Scientist: The binder covers a surface formed by two helices and their neighbouring loops on a BLUF domain-containing protein from Stenotrophomonas.

The target sequence is: MPLCAIAYRSDAADGISVDRLNALVRDASHHNRLAGVTGVLLFDGSRFLQYIEGPEDGIDFVYARLLNATSHLNVAELARGHGGIRRFPYWSMHWIPVEQHKLHAVAVADWTLMEKHRSEAAVVVPAVAQLCELVQPHVQALTGGP

The starting design, a minibinder of 78 residues, is: SYLDRVFRELARILERSPSPKAQEFYKLVKIFIRNTDYFKEEGYSEEEIRALKIEALRDLYPQLGGQPEVRRLLEEVL

In silico complex, binder last:
Amino acid sequence: MPLCAIAYRSDAADGISVDRLNALVRDASHHNRLAGVTGVLLFDGSRFLQYIEGPEDGIDFVYARLLNATSHLNVAELARGHGGIRRFPYWSMHWIPVEQHKLHAVAVADWTLMEKHRSEAAVVVPAVAQLCELVQPHVQALTGGP
Amino acid sequence: SYLDRVFRELARILERSPSPKAQEFYKLVKIFIRNTDYFKEEGYSEEEIRALKIEALRDLYPQLGGQPEVRRLLEEVL
């Protein structure tokens, strides 16, 4: 089965604390691991942007959970696609603090190639590349590099 | 395989549990079982797939180990 990938934007529930956010991500990680789903959650203090990858039935399970969660309001799908390679195998779920303008820039970036045929390994989705740039320092921090 | 039998037995236990949490993890365990071939298609080795199965069971223990049948099953494996 081909890899499914989905990106979402949403509003965070008012007054969400770091402790609540950590608990939500820990809970999501337990579900995502069994679903075969990996991904990342950007948080700018008021909004979320989430990118997840996995088998289609696992993605469907995780997305249904998100739609029923009280932590996410006004959920809007940015893009959905099939094929390609797993971009964020590092985490079942991990959240990253970002500045508002950087989250916005990724949200309005070009996601259109994600919906097209991605049979070729070299296909670049500009929005995903921009997301990867934001995430990359946090991957290096996990490895404990210089 | 032995771990596949463990996951199937876990699914049997969870299916009968009245807990909403157990029913949610029942669905997830079924998704995990169904997608064993997907890991091979992504290029995971047999050793890597075995490690994913063990990691998944370890992750489930703090979530579901309050149920005696689940605790006994997972403690035998882990």

How do they meet?

Colleague: The structures here are computed, and every verdict on binding comes from a prediction about the interface, with nothing measured. The binder's second helix lies across target H31, L34, A35, D57 and F61, then reaches the loop residues M1, L3, P55 and R86. Its third helix meets target H30, R33 and L34.

Scientist: What does Y38→F do in the binder's second helix?

Colleague: The mutant is predicted to bind better. The tyrosine rests against target M1, L3 and P55. Phenylalanine keeps those contacts and adds target G54, while binder F39 gains contact with target G36. Removing the hydroxyl probably lets the ring settle more closely into this largely nonpolar patch. This mutant becomes the incumbent, the design on which further mutations are made.

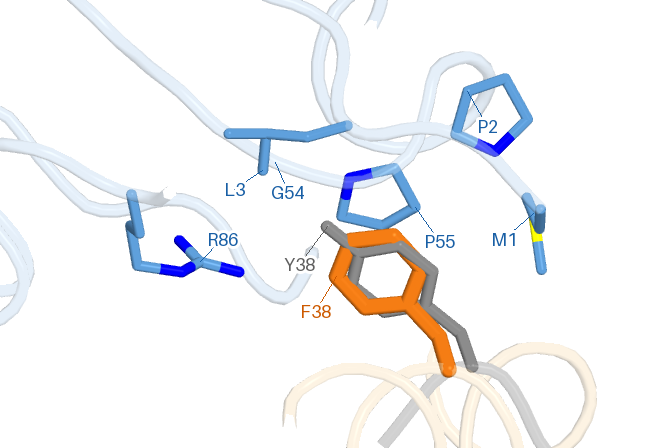
Binder Y38→F near target M1, L3, G54 and P55, with the old side chain gray, the new one orange and target residues blue. The close-ups each come from a single predicted structure, whose polar contacts are dashed; a bond that most other predictions lack is treated as absent in the text.

Scientist: And D59→S, in the third helix?

Colleague: The modelled interaction gets stronger. Aspartate lies against target H30 and R33, with a hydrogen bond to the first and a salt bridge to the second. Serine trades the salt bridge for a hydrogen bond to R33, stays against H30 and bonds to it through the binder's backbone. Binder A56 also comes against target L34. A smaller polar side chain may let this helix sit closer. The incumbent now carries F38 and S59.

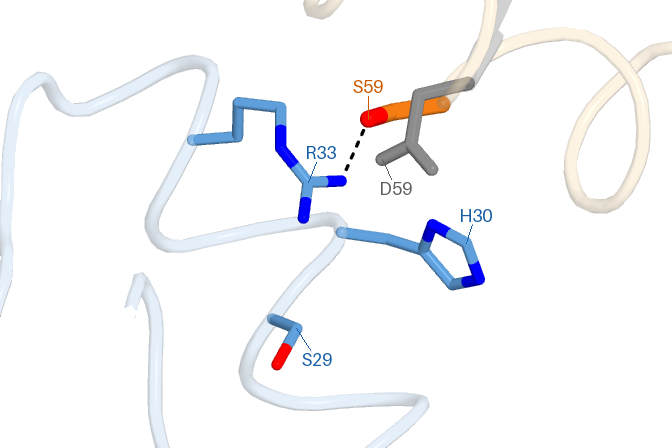
Binder D59→S beside target S29, H30 and R33.

Scientist: What about S59→Q at the same position?

Colleague: That is a far poorer predicted binder. Glutamine makes a hydrogen bond to target H30, but gives up serine's backbone bond and close fit there, along with the bond to target R33. Binder E55 gains contact with R33, while binder A56 and Q63 lose target L34 and H30 respectively. Taken with the aspartate result, this suggests there is little room here. S59 stays.

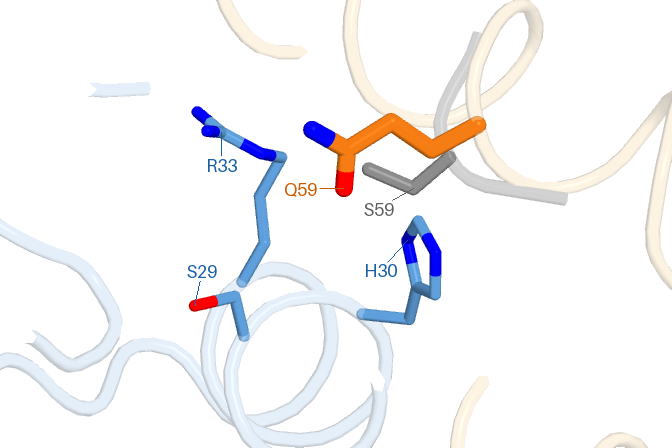
Binder S59→Q beside target S29, H30 and R33.

Scientist: How does F7→Q fare, in the first helix?

Colleague: It is expected to be a much weaker binder. Phenylalanine only grazes target L34, and glutamine has no consistent target contact, so direct contacts explain little. Elsewhere, binder E24 loses target H31 and binder F25 loses target L34, although binder E55 gains a salt bridge with target R33. F7 may brace the binding helices from within the binder's core, and it is retained.

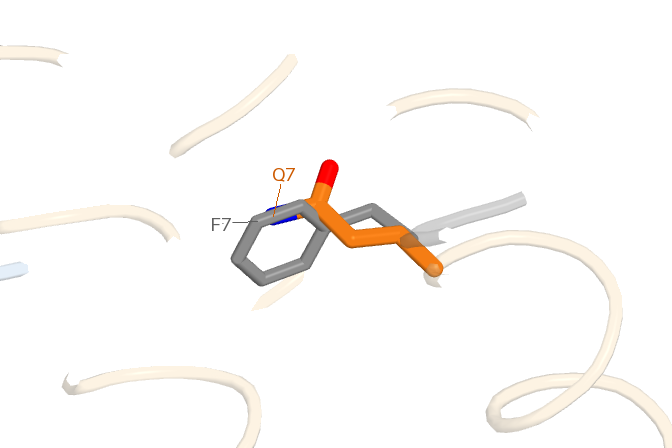
Binder F7→Q, with the old binder laid onto the new pose and no target residue close enough to draw.

Scientist: What happens with A56→P in the third helix?

Colleague: The modelled interaction gets much weaker. Both alanine and proline touch target L34, but the surrounding contacts rearrange. Binder E24 and F25 lose target H31, while the gains include binder L60 against H31 and a hydrogen bond from binder S59 to target H30. Proline lacks the backbone hydrogen that a helix needs, so a distorted helix is a plausible cause. The incumbent keeps A56.

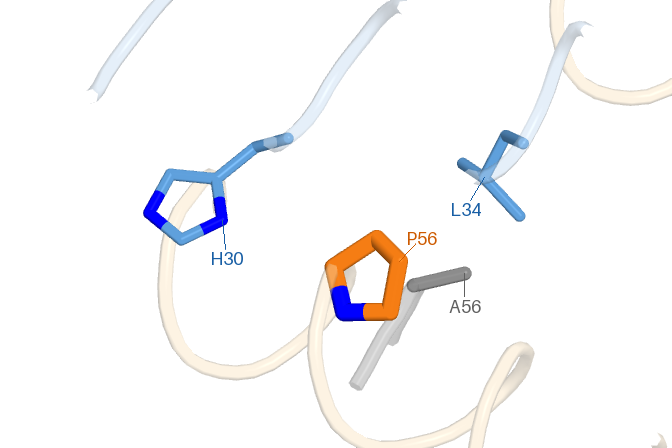
Binder A56→P near target H30 and L34, with the old binder laid onto the new pose.

Scientist: And E24→L, early in the second helix?

Colleague: It is predicted to bind worse. Glutamate makes a hydrogen bond to target H31 and a salt bridge with target R65, and also leans on target F61. Leucine touches all three but can form neither polar link. Binder L28, I31 and S59 also lose contacts with target A35, D57 and R33 respectively. Filling the space seems a poor substitute for the carboxylate, so E24 remains.

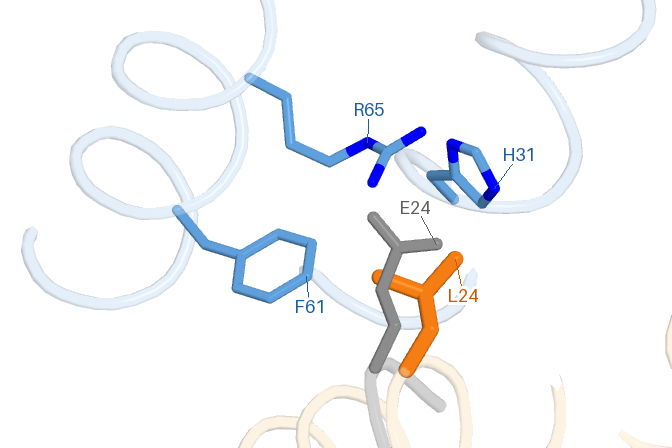
Binder E24→L among target H31, F61 and R65.

Scientist: What does K27→Q do, a turn further along?

Colleague: Predicted binding is about the same. Lysine lies against the ring of target F61, whereas glutamine only brushes it. Neither that contact nor the positive charge appears to contribute much. The incumbent keeps K27.

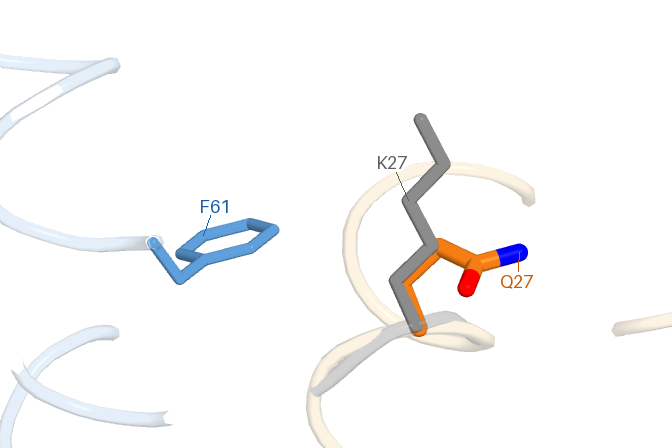
Binder K27→Q next to target F61.

Scientist: How about Q63→K in the third helix?

Colleague: The modelled interaction is essentially unchanged. Both side chains rest against target H30, and lysine adds a salt bridge with target D27, while binder E24 loses its close fit against target H31. The changes may offset each other, or the new charge pair may gain little over contact with water. Q63 stays.

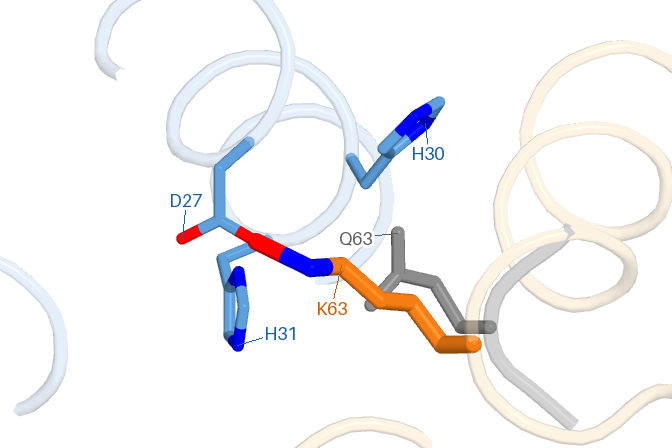
Binder Q63→K near target D27, H30 and H31.

Scientist: What comes of L28→Q in the second helix?

Colleague: The mutant is predicted to bind far worse. Leucine sits among target H31, L34, A35 and F61, bridging the two target helices. With glutamine, the binder cannot be placed reliably, so there are no new contacts to interpret. Burying a polar amide in this mostly hydrophobic hollow is probably costly. L28 is kept.

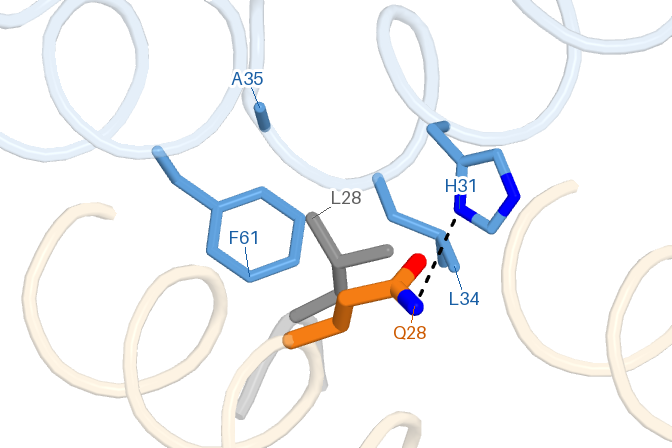
Binder L28→Q with target H31, L34, A35 and F61.

Scientist: And F32→L, on the next turn?

Colleague: That is expected to be a much weaker binder. The phenylalanine ring presses against target L34, which leucine scarcely reaches. Binder L52 gains target R33 and L34, and binder I31 gains target G58, but binder E24 and F25 lose target H31. The interface may be rearranging around the missing bulk, which suggests that hydrophobicity alone is insufficient here. F32 remains.

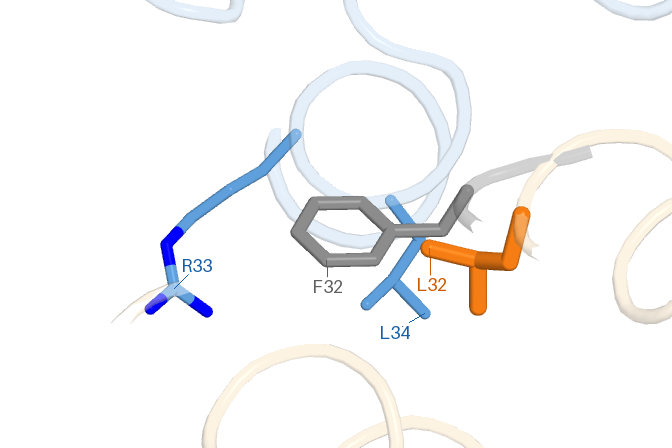
Binder F32→L beside target R33 and L34.

Scientist: Returning to binder position 28, what does L28→I do?

Colleague: It gives a far poorer predicted binder. Isoleucine touches the same target residues as leucine, H31, L34, A35 and F61, so its own contacts don't explain the drop. Elsewhere, binder I31 loses target A35, and binder S59 loses its fit against target H30 and its bond to target R33. Branching next to the backbone may change how the helix seats. Leucine stays.

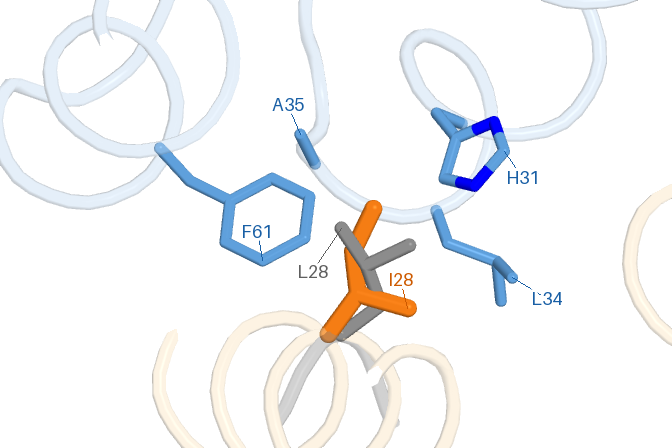
Binder L28→I among target H31, L34, A35 and F61.

Scientist: What about E24→G?

Colleague: The modelled interaction gets weaker. Glycine has no side chain to replace glutamate's hydrogen bond to target H31 or its salt bridge with target R65, and only a faint contact with target F61 survives. Glycine can also loosen a helix, but the loss it shares with leucine points to those polar links. The incumbent keeps E24.

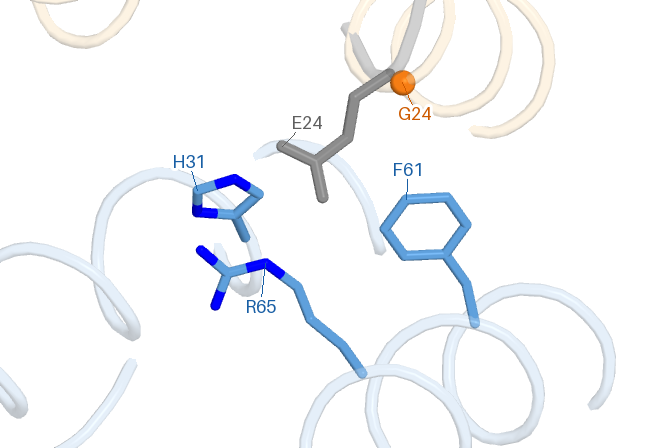
Binder E24→G near target H31, F61 and R65.

Scientist: How does E42→L fare, at the far end of that helix?

Colleague: It is predicted to bind much worse. Glutamate pairs with the positive charge of target R86, while leucine finds no lasting partner. Binder E41 also loses its hydrogen bond to the backbone of target M1, and binder S59 its bond to target R33. The salt bridge likely holds this end of the helix against the target's loops. E42 is retained.

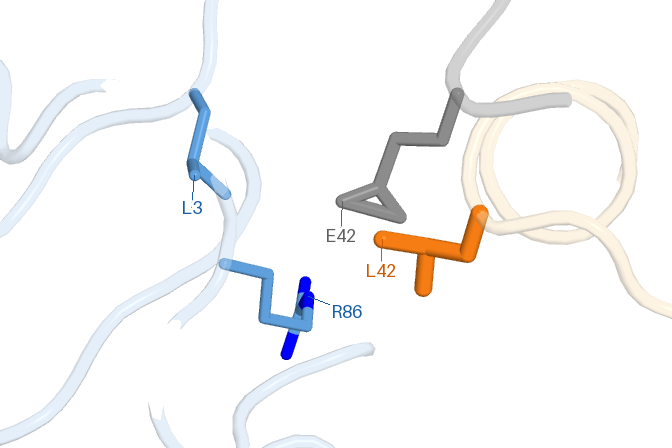
Binder E42→L near target L3 and R86.

Scientist: And R34→N, in the middle of the binder's second helix?

Colleague: This mutant is a much poorer predicted binder. Arginine forms a salt bridge with target D57, whereas the shorter, neutral asparagine only skims target D57 and M1. The binder shifts, picking up target A64, G58 and H30 through other residues, while its E24 and F25 lose target H31. Arginine's reach and charge seem to help fix the helix in position, and it stays.

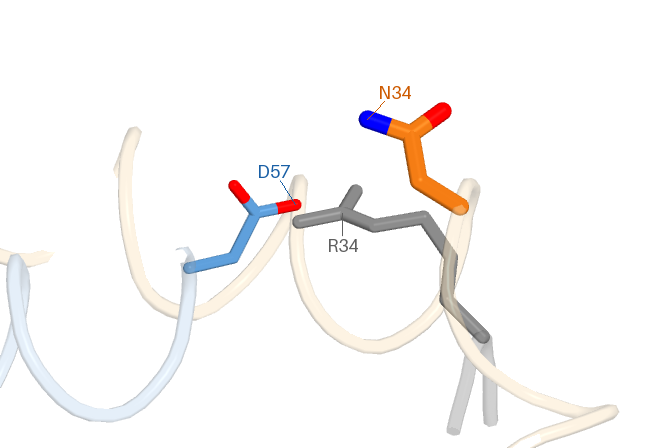
Binder R34→N next to target D57.

Scientist: What happens with A56→Q?

Colleague: The modelled interaction gets far weaker. Alanine touches only target L34. Glutamine keeps that contact, lies along target R33 and hydrogen-bonds to its backbone. However, binder S59 loses its backbone bond and close fit to target H30, and binder F39 loses target G36. The larger side chain may prop the surfaces apart. Like proline, it seems to disturb a fit that alanine allows, so A56 remains.

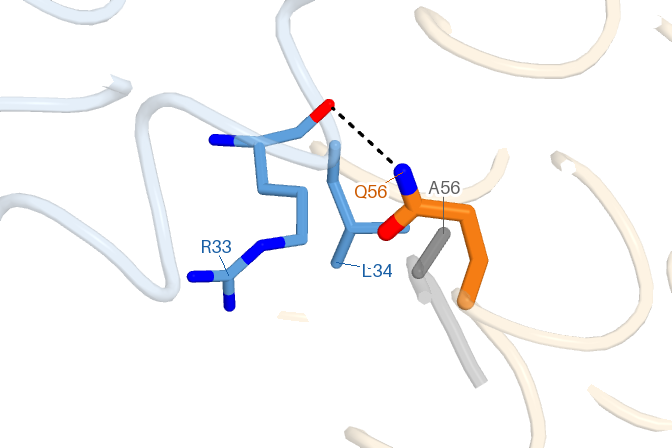
Binder A56→Q beside target R33 and L34.

Scientist: What does F25→H do in the second helix?

Colleague: It is expected to be a stronger binder. Phenylalanine lies against target H31 and L34, and histidine exchanges those contacts for a hydrogen bond to target H30. Binder S59 gains another hydrogen bond to H30 while losing its close packing there, and binder L60 now meets H30 too. Binder E24 fits less closely against target H31 but still bonds to it. A ring that can hydrogen-bond apparently suits this polar edge. H25 joins the incumbent.

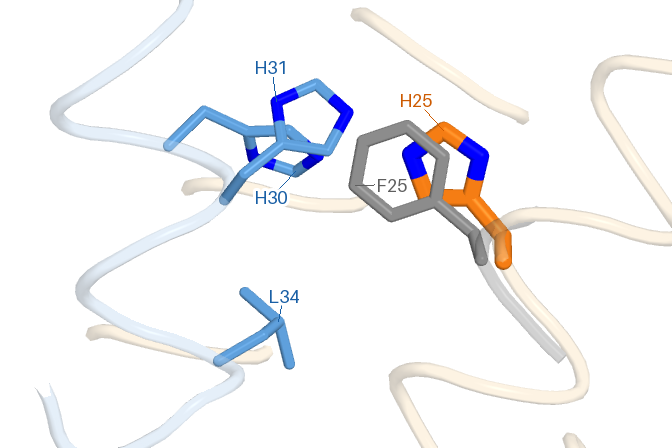
Binder F25→H near target H30, H31 and L34.

Scientist: And P20→A, at the start of the second helix?

Colleague: It is predicted to bind about equally well. Neither proline nor alanine makes sustained contact with the target, and the start of a helix can generally accommodate either. P20 stays.

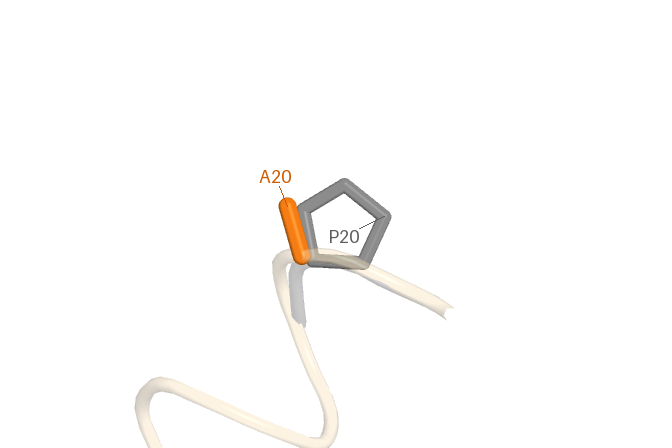
Binder P20→A, with no target residue close enough to draw.

Scientist: Which design is best overall?

Colleague: The one carrying Y38→F, D59→S and F25→H. It is a far better predicted binder than the starting design, and its interface is modelled with confidence.

Its sequence is: SYLDRVFRELARILERSPSPKAQEHYKLVKIFIRNTDFFKEEGYSEEEIRALKIEALRSLYPQLGGQPEVRRLLEEVL

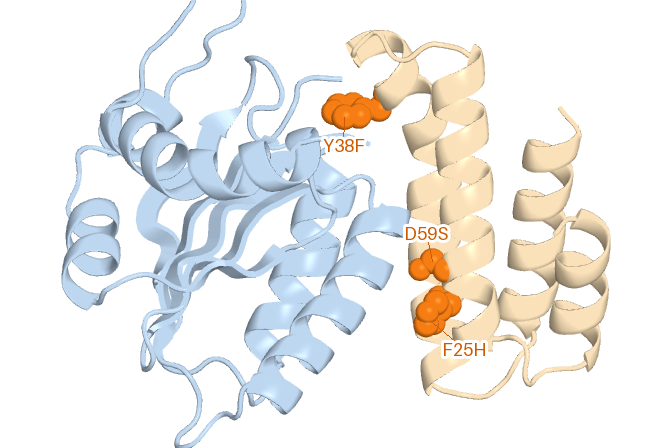
The whole final complex, with the target pale blue, the binder pale orange and the side chains changed by Y38→F, D59→S and F25→H as orange spheres.

Scientist: So what does this target want from a binder?

Colleague: The predictions favor a closely fitted hydrophobic centre, with binder L28 among target H31, L34, A35 and F61, and the ring of binder F32 against target L34. Binder I31 sits alongside, though no mutation tests it. At binder position 38, phenylalanine suits the target's loop patch better than tyrosine.

Around that centre, they favor complementary charges along the second helix: binder E24 with target R65, binder R34 with target D57, and binder E42 with target R86. Near target H30, they prefer hydrogen bonds from binder H25 and the small S59, with a compact A56 against target L34 and F7 apparently supporting the binder from behind.

They argue against removing those salt bridges, putting a polar or beta-branched residue at binder position 28, shrinking position 32, placing glutamine at 7, 56 or 59, or putting proline at 56. Added contacts alone are a poor guide, since a side chain can gain its own while its neighbours lose theirs.